Fitting a nanobody to a CN hydrolase domain

The starting design is a nanobody that lies against a largely hydrophobic set of strands and loops on a CN hydrolase domain-containing protein from Candidatus Marsarchaeota group 2.

Target: MASIRGSMFRVAVTQMNAYSFDKHRNLRLVGRLLKASSKRSAQLVVFPELCVTGYSVLRDAVRVAESVPGPSTRFVSSLASELGLNVVIGMVEEYNGGVYDSAVLIDSSGDVTGFHST

Starting nanobody: QVQLQESGGGLVQPGGSLTLSCAASGYGYIILIMGWFRQAPGKENEGVAAIFLSNGRTTYADSVKGRFTISRDNAKDTVYLRMNSLKPEDTAIYYCASLSLNRRRLTVQNYWGQGTQVTVSS

Predicted starting complex, target first:
Amino acid sequence: MASIRGSMFRVAVTQMNAYSFDKHRNLRLVGRLLKASSKRSAQLVVFPELCVTGYSVLRDAVRVAESVPGPSTRFVSSLASELGLNVVIGMVEEYNGGVYDSAVLIDSSGDVTGFHST
Amino acid sequence: QVQLQESGGGLVQPGGSLTLSCAASGYGYIILIMGWFRQAPGKENEGVAAIFLSNGRTTYADSVKGRFTISRDNAKDTVYLRMNSLKPEDTAIYYCASLSLNRRRLTVQNYWGQGTQVTVSS
């Protein structure tokens, strides 16, 4: 269930049980939570670490990794733009031959920025 | 840790102007939102203005729309509050605040400055 925080910006911090290795199902849930947050007038929605890829062991991370931008972030970018929301999502990112537990910021125009965990 | 340092407060006559600034410093965090809150004697803390740093989108309290402008200088991690047409009811301690994302844990946390006094009086 999404919750709203902050007095000047309405921030929803979501709670989400991600399905391991089922990115399509997880993105469907992300979409539902974004729509719900928009109805509650959120301006920023923050999702948990690894919400797109689910909780996986390290050696399985390569199987679910995506470049940023990529299919998952493009889906979220479309919704963020449509709903006028800024979004932080967690996912496994492939970058320069490495695999990272990354945060991705997608602004309300649909522009994407990734931040690697180090 | 994010540290916030306000400056620019002072005494001004009704109808006057002031510009407040807030400089952010720290590491390990991405600053998502910066903004200003104020607290007048005997009143609750009130949001004044905020800016989303990735795209510059702003929001304002109804009481300050048209009079106050929040802006940013991304080169220095600094935001400004330009306050025009000041009224006695704008008298308050003004606090800079940030909503920041920890790069490793993806957790969000609020950080606050120490406050700067603005007094509007003849």
């Amino acid at each position: 269930m999404a919750s709203i925080r902050g007095s000047m910006f309405r921030v929803a911090v979501t709670q989400m049980n991600a399905y391991s290795f089922d990115k399509h199902r997880n993105l469907r849930l992300v979409g539902r939570l974004l729509k719900a947050s928009s109805k509650r007038s959120a301006q920023l929605v923050v999702f948990p670490e690894l919400c797109v890829t689910g909780y996986s062991v390290l050696r399985d991370a390569v199987r679910v990794a995506e470049s940023v931008p990529g299919p998952s972030t493009r889906f979220v970018s479309s919704l963020a733009s449509e709903l006028g929301l800024n979004v932080v999502i967690g996912m496994v990112e492939e970058y320069n031959g490495g695999v990272y537990d990354s945060a991705v910021l997608i602004d309300s125009s649909g522009d994407v920025t990734g931040f690697h965990s180090t | 840790q994010v540290q916030l340092q306000e400056s620019g407060g002072g005494l001004v006559q009704p109808g006057g102007s002031l510009t407040l600034s807030c400089a952010a410093s720290g590491y390990g965090y991405i600053i998502l939102i910066m903004g200003w809150f104020r607290q007048a004697p005997g009143k609750e803390n009130e949001g004044v203005a905020a800016i989303f740093l990735s795209n510059g989108r702003t929001t304002y309290a109804d009481s300050v729309k048209g009079r106050f402008t929040i802006s940013r200088d991304n080169a220095k991690d600094t935001v400004y509050l330009r306050m025009n047409s000041l009224k006695p009811e704008d008298t308050a301690i003004y606090y800079c605040a940030s909503l920041s994302l920890n790069r490793r844990r993806l957790t969000v946390q609020n950080y606050w400055g120490q406050g700067t006094q603005v007094t509007v009086s003849s």

Numbering runs sequentially along each chain, without an antibody scheme. The nanobody's CDR1 loop rests I30 on target F115, while I33, framework F37 and CDR2's A50 cover target M8 and F9. Also in CDR2, F52 meets target L44 and N86, and N55 hydrogen-bonds to target S108. CDR3 reaches target V11, V46, E49 and A103.

All structures and binding changes here are computational predictions, unconfirmed by measurement. Each candidate makes substitutions in the baseline, the best nanobody so far, and is compared with it.

I33A+R105K+T107S+N110L is predicted to be harmful. It yields no reliable pose and is set aside. Only I33 had a firm contact, with target F9, while the three CDR3 residues had little or none. Lost packing could be responsible, but four simultaneous changes leave that open.

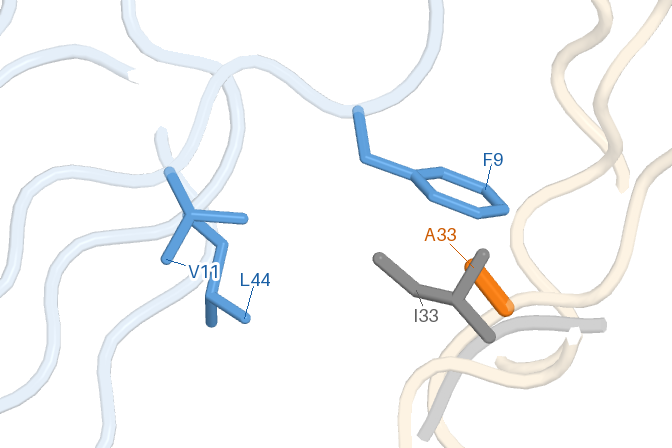
I33A near target F9, V11 and L44, with the old side chain gray, the new one orange and target residues blue. Only one of the repeated predictions is pictured each time, with dashes for its possible hydrogen bonds; the description keeps to bonds found in a majority of the models.

L53I+R57S+N102G+R105K outperforms in silico and becomes the baseline. Positions 53 and 102 make no lasting contact before or after, position 105 still grazes target E49, and position 57 trades a faint touch on target S108 for one on F9. Nanobody A50 gains target M8, but these contacts offer little explanation.

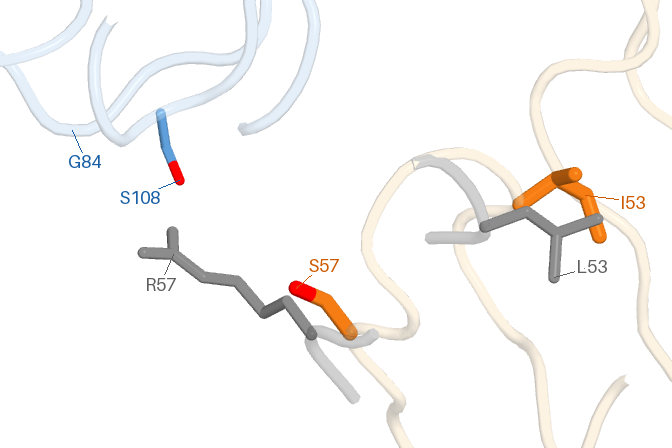
R57S and L53I, with target G84 and S108.

With F52S+L106F, the nanobody is expected to be a weaker binder. Serine at 52 keeps target F9 but gives up L44 and N86. In CDR3, phenylalanine keeps leucine's partners and adds target G90. The lost CDR2 ring may outweigh that gain, though neither substitution is tested alone.

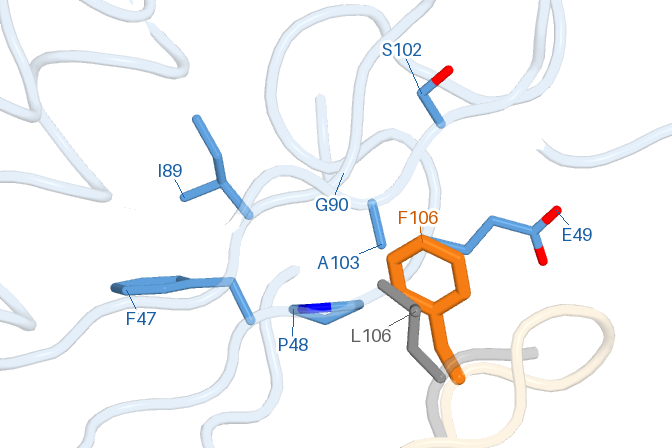
L106F among target residues including P48, E49, G90 and A103.

L32I+I33A, both in CDR1, is superior by the score and is carried forward. I32 keeps target L44 and adds L105, and the small A33 still meets target F9. The pose shifts: nanobody F37 gains target F9, F52 leaves F9 and L44 for Q43, and S54 reaches D107. The pair seems to allow a better seating, so I33A, part of an earlier setback, is acceptable in this company.

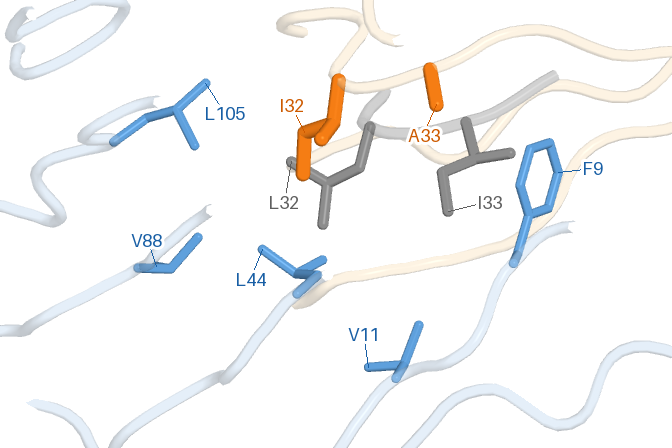
L32I and I33A, with target F9, V11, L44, V88 and L105.

A33V is expected to reduce affinity sharply. Alanine sat against target F9, and with valine no dependable pose emerges. The starting design accommodated isoleucine here, so the likely inference is that the shifted arrangement has little room for a branched side chain.

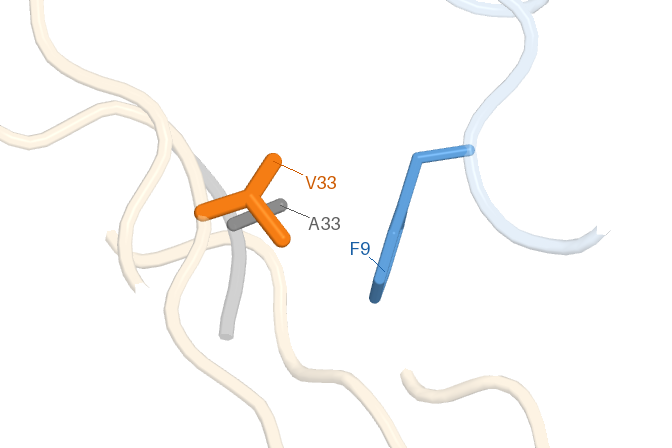
A33V beside target F9.

I30L+S54P underperforms in silico by a wide margin. L30 settles on target F115, where isoleucine brushed L105 and G114. P54 lies on target L105 but cannot make serine's hydrogen bond to D107, and nanobody F52 and T59 both lose target Q43. Proline's rigid backbone may disturb CDR2.

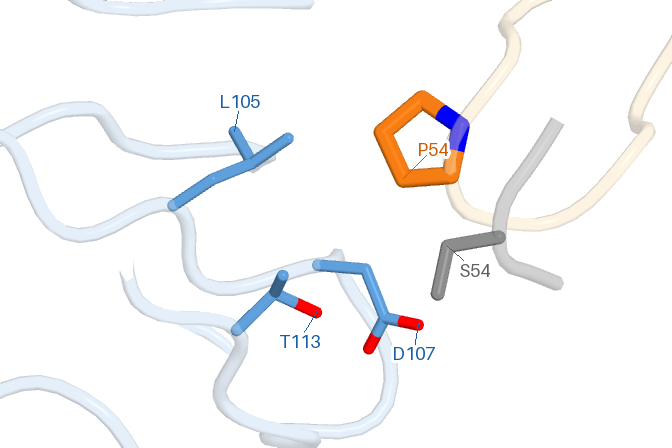
S54P, with target L105, D107 and T113.

S54R+T59I is predicted to be very harmful. No trustworthy pose remains. Both original CDR2 hydroxyls made hydrogen bonds, S54 to target D107 and T59 to target Q43. Arginine could in principle pair with aspartate but may be too bulky here, and isoleucine has no polar group to offer glutamine.

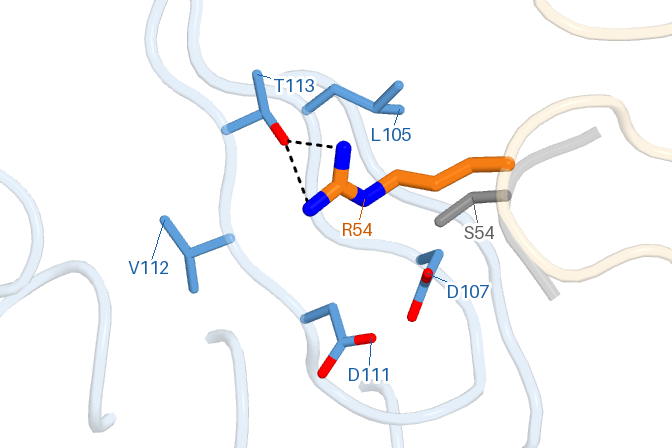
S54R near target residues including L105, D107 and T113.

F52L+S54G+S57R+L106P is far inferior by the score. It alters the residues facing target Q43, N86, D107, S108 and A103, and the model cannot place it with confidence. Losing an aromatic ring or stiffening CDR3 could each matter, but no single substitution can be blamed.

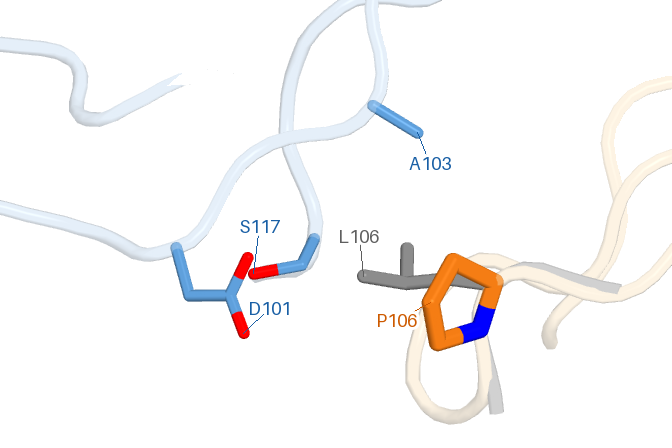
L106P laid onto the baseline pose, with target D101, A103 and S117.

A97L, at the base of CDR3, is expected to reduce affinity. Leucine presses on target F9, which alanine only grazed, but nanobody F37 loses F9 and L99 loses target V11. The added bulk appears to displace contacts that were already useful.

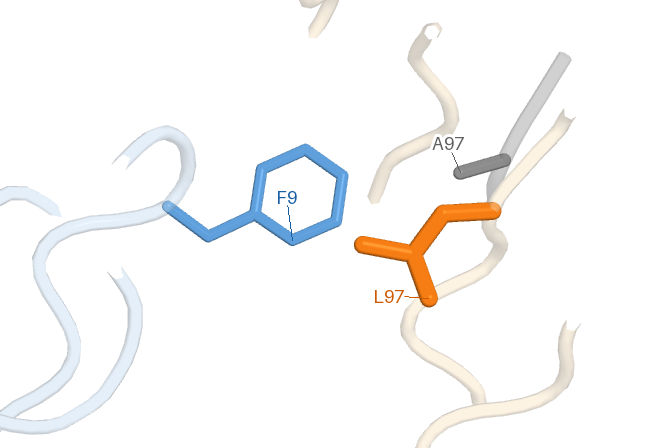
A97L beside target F9.

A50Y+S54Y+N55L+R103T is expected to be a much weaker binder. Its pose is unresolved. A50 lay against target M8 and F9, S54 and N55 hydrogen-bonded to the D107 to S109 stretch, and R103 skimmed target H116 and S117. Two tyrosines replacing small residues may crowd the interface, though the cause is not isolated.

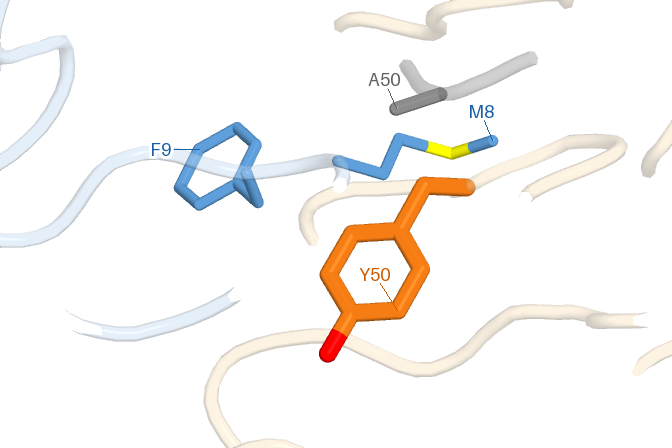
A50Y, with target M8 and F9.

S54G on its own is predicted to be helpful and joins the baseline. Glycine gives up the hydrogen bond to target D107 and only lightly touches D107, S108 and S109. In return, nanobody N55 gains a backbone hydrogen bond to target S108, and F52 regains F9. A flexible residue with no side chain probably lets the loop settle better.

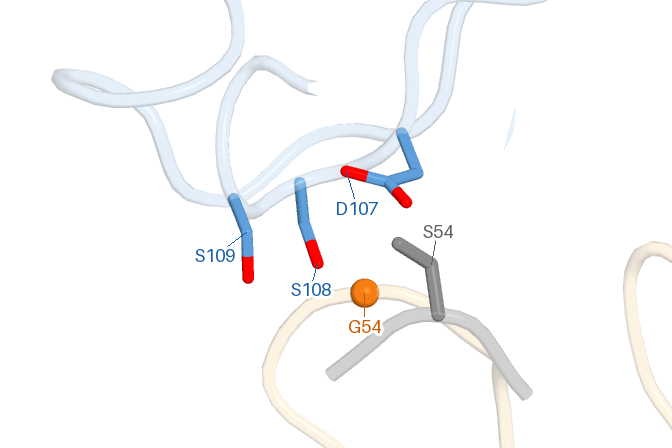
S54G, with the old nanobody laid onto the new pose beside target D107, S108 and S109.

A50V is predicted to be harmless, with no clear gain, so alanine stays. Either side chain covers target M8 and F9. Elsewhere, small gains, such as a hydrogen bond from nanobody S57 to target Q43, come with small losses, such as L99 leaving target V11. This CDR2 site seems to accept modest extra bulk.

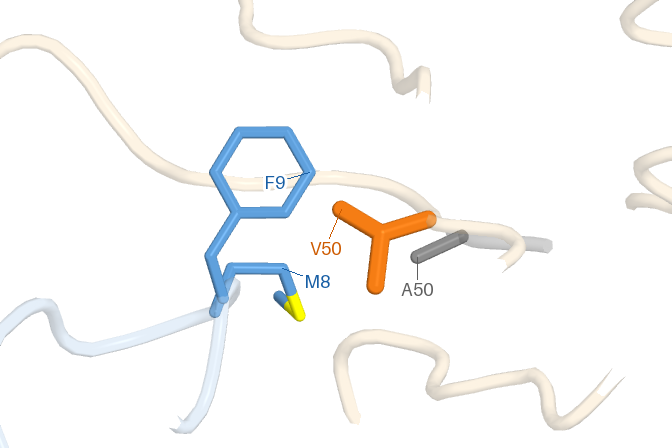
A50V against target M8 and F9.

I31V+N55L is expected to enhance affinity, and both substitutions are kept. Position 31 stays off the target. L55 loses asparagine's side-chain hydrogen bond but retains a backbone one to target S108 and lies against S108 and S109. Nanobody F52 recovers target L44, and S57 and T59 add hydrogen bonds to target Q43 and the M8 backbone. CDR3 loses target V11 and V46, so better CDR2 seating plausibly outweighs those contacts.

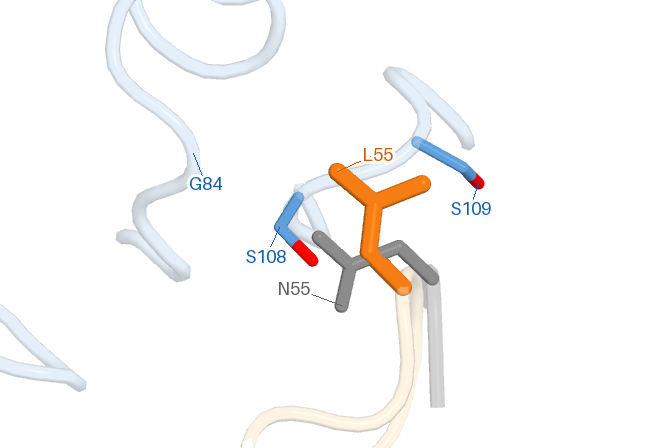
N55L, with target G84, S108 and S109.

The reversal G54S strongly underperforms in silico. Serine restores the hydrogen bond to target D107, yet nanobody I53 loses target L105 and D107, and I30 also loses L105. With glycine now favored in both directions, this bond appears to cost more in neighboring packing than it returns.

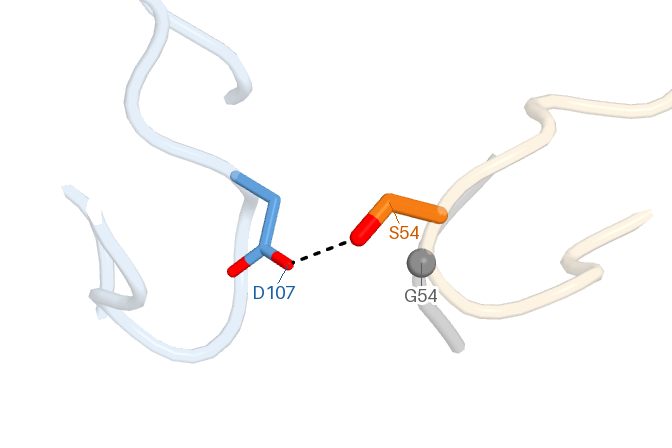
G54S, with the old nanobody laid onto the new pose beside target D107.

L101I, in CDR3, is inferior by the score. Leucine spanned target A103 and F115, whereas isoleucine turns to V88. Nanobody R103 and L106 also lose target F115, and I32 loses L105. The two side chains are the same size, so branching closer to the backbone probably spoils the fit.

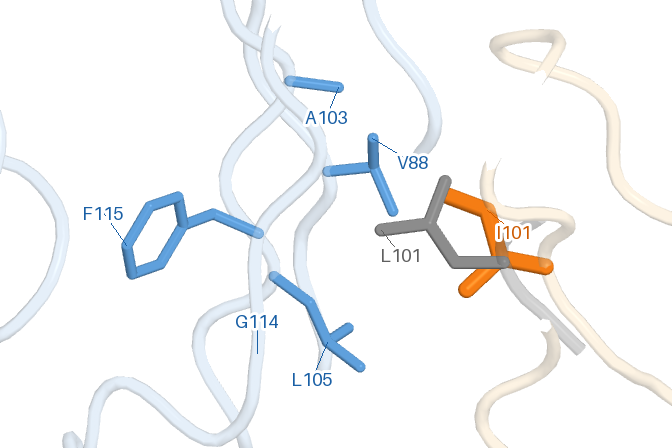
L101I, with target V88, A103, L105, G114 and F115.

L99F+L106M is expected to be a far weaker binder. F99 adds target V11 and L44 to F9. M106 keeps target A103 but abandons F115 and S117 for a patch including P48, E49 and V88. Touching more residues does not pay here, perhaps because CDR3 is drawn away from target F115.

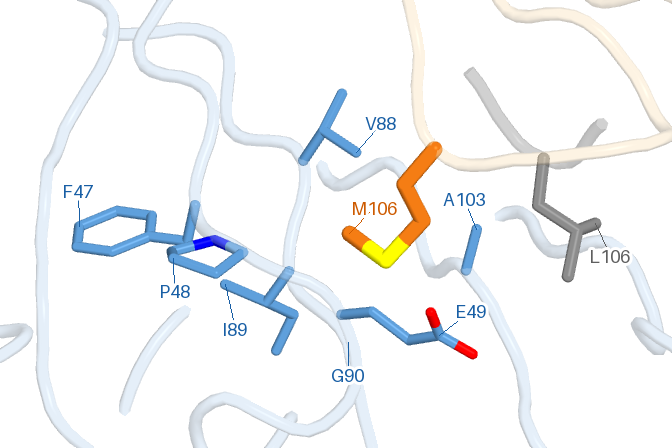
L106M among target residues including P48, E49, V88 and A103.

For Y29K+G54P+L99W+L101F, the prediction is a large loss of affinity. No convincing pose is found. Y29 only brushed target F115, but the other changes stiffen the CDR2 glycine site and put rings where leucines fitted against target F9, A103 and F115. Any of these could contribute.

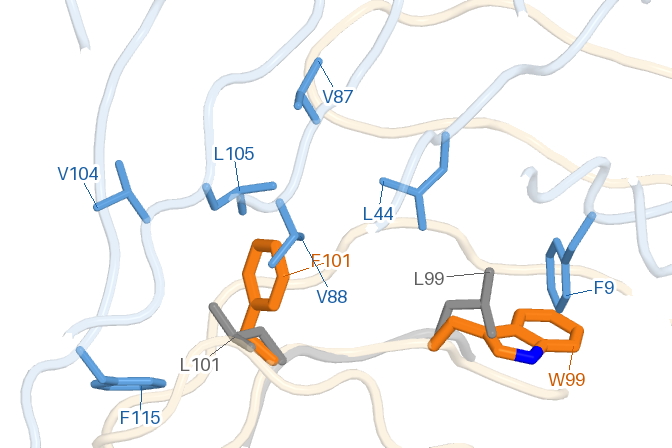
L101F and L99W laid onto the baseline pose, with target residues including F9, L44, V88 and F115.

Y29E+S57G is predicted to be harmful. Position 29 still just skims target F115, while glycine removes the hydrogen bond from position 57 to target Q43. Nanobody I30 and L55 also lose packing, although CDR3 gains some. The missing hydroxyl is a plausible cause, but the new charge may matter too.

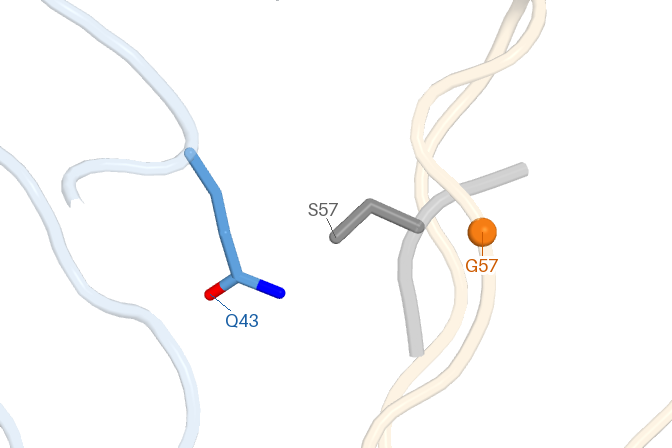
S57G beside target Q43.

The best design overall carries I31V+L32I+I33A+L53I+S54G+N55L+R57S+N102G+R105K. It is far superior to the start by the score, and its interface is predicted with confidence.

Final nanobody: QVQLQESGGGLVQPGGSLTLSCAASGYGYIVIAMGWFRQAPGKENEGVAAIFIGLGSTTYADSVKGRFTISRDNAKDTVYLRMNSLKPEDTAIYYCASLSLGRRKLTVQNYWGQGTQVTVSS

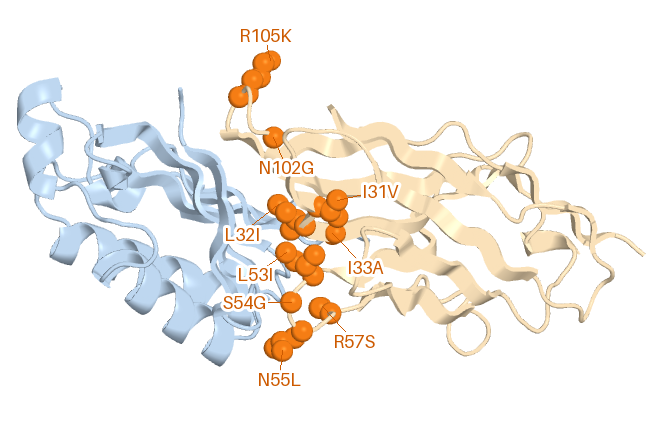
The final complex, with the target pale blue, the nanobody pale orange and side chains that differ from the start as orange spheres.

The predictions favor a closely fitted hydrophobic surface with a polar edge. Target M8 and F9 are covered by the nanobody's F37, F52 and L99 together with small residues: alanine at 33 and 97, and alanine or valine at 50. Target L44 and L105 take the aliphatic I30, I32 and I53, helped by the ring of F52. Target A103 and F115 are best served by leucines at nanobody positions 101 and 106.

Along the edge, the predictions favor hydroxyls at nanobody positions 57 and 59 for target Q43, and glycine at 54 followed by a residue such as leucine that lies along target S108 and S109. They argue against enlarging positions 33 and 97, placing a side chain at 54, or pulling CDR3 off target F115. An extra contact or hydrogen bond tends to be a poor trade when it dislodges the packing around it.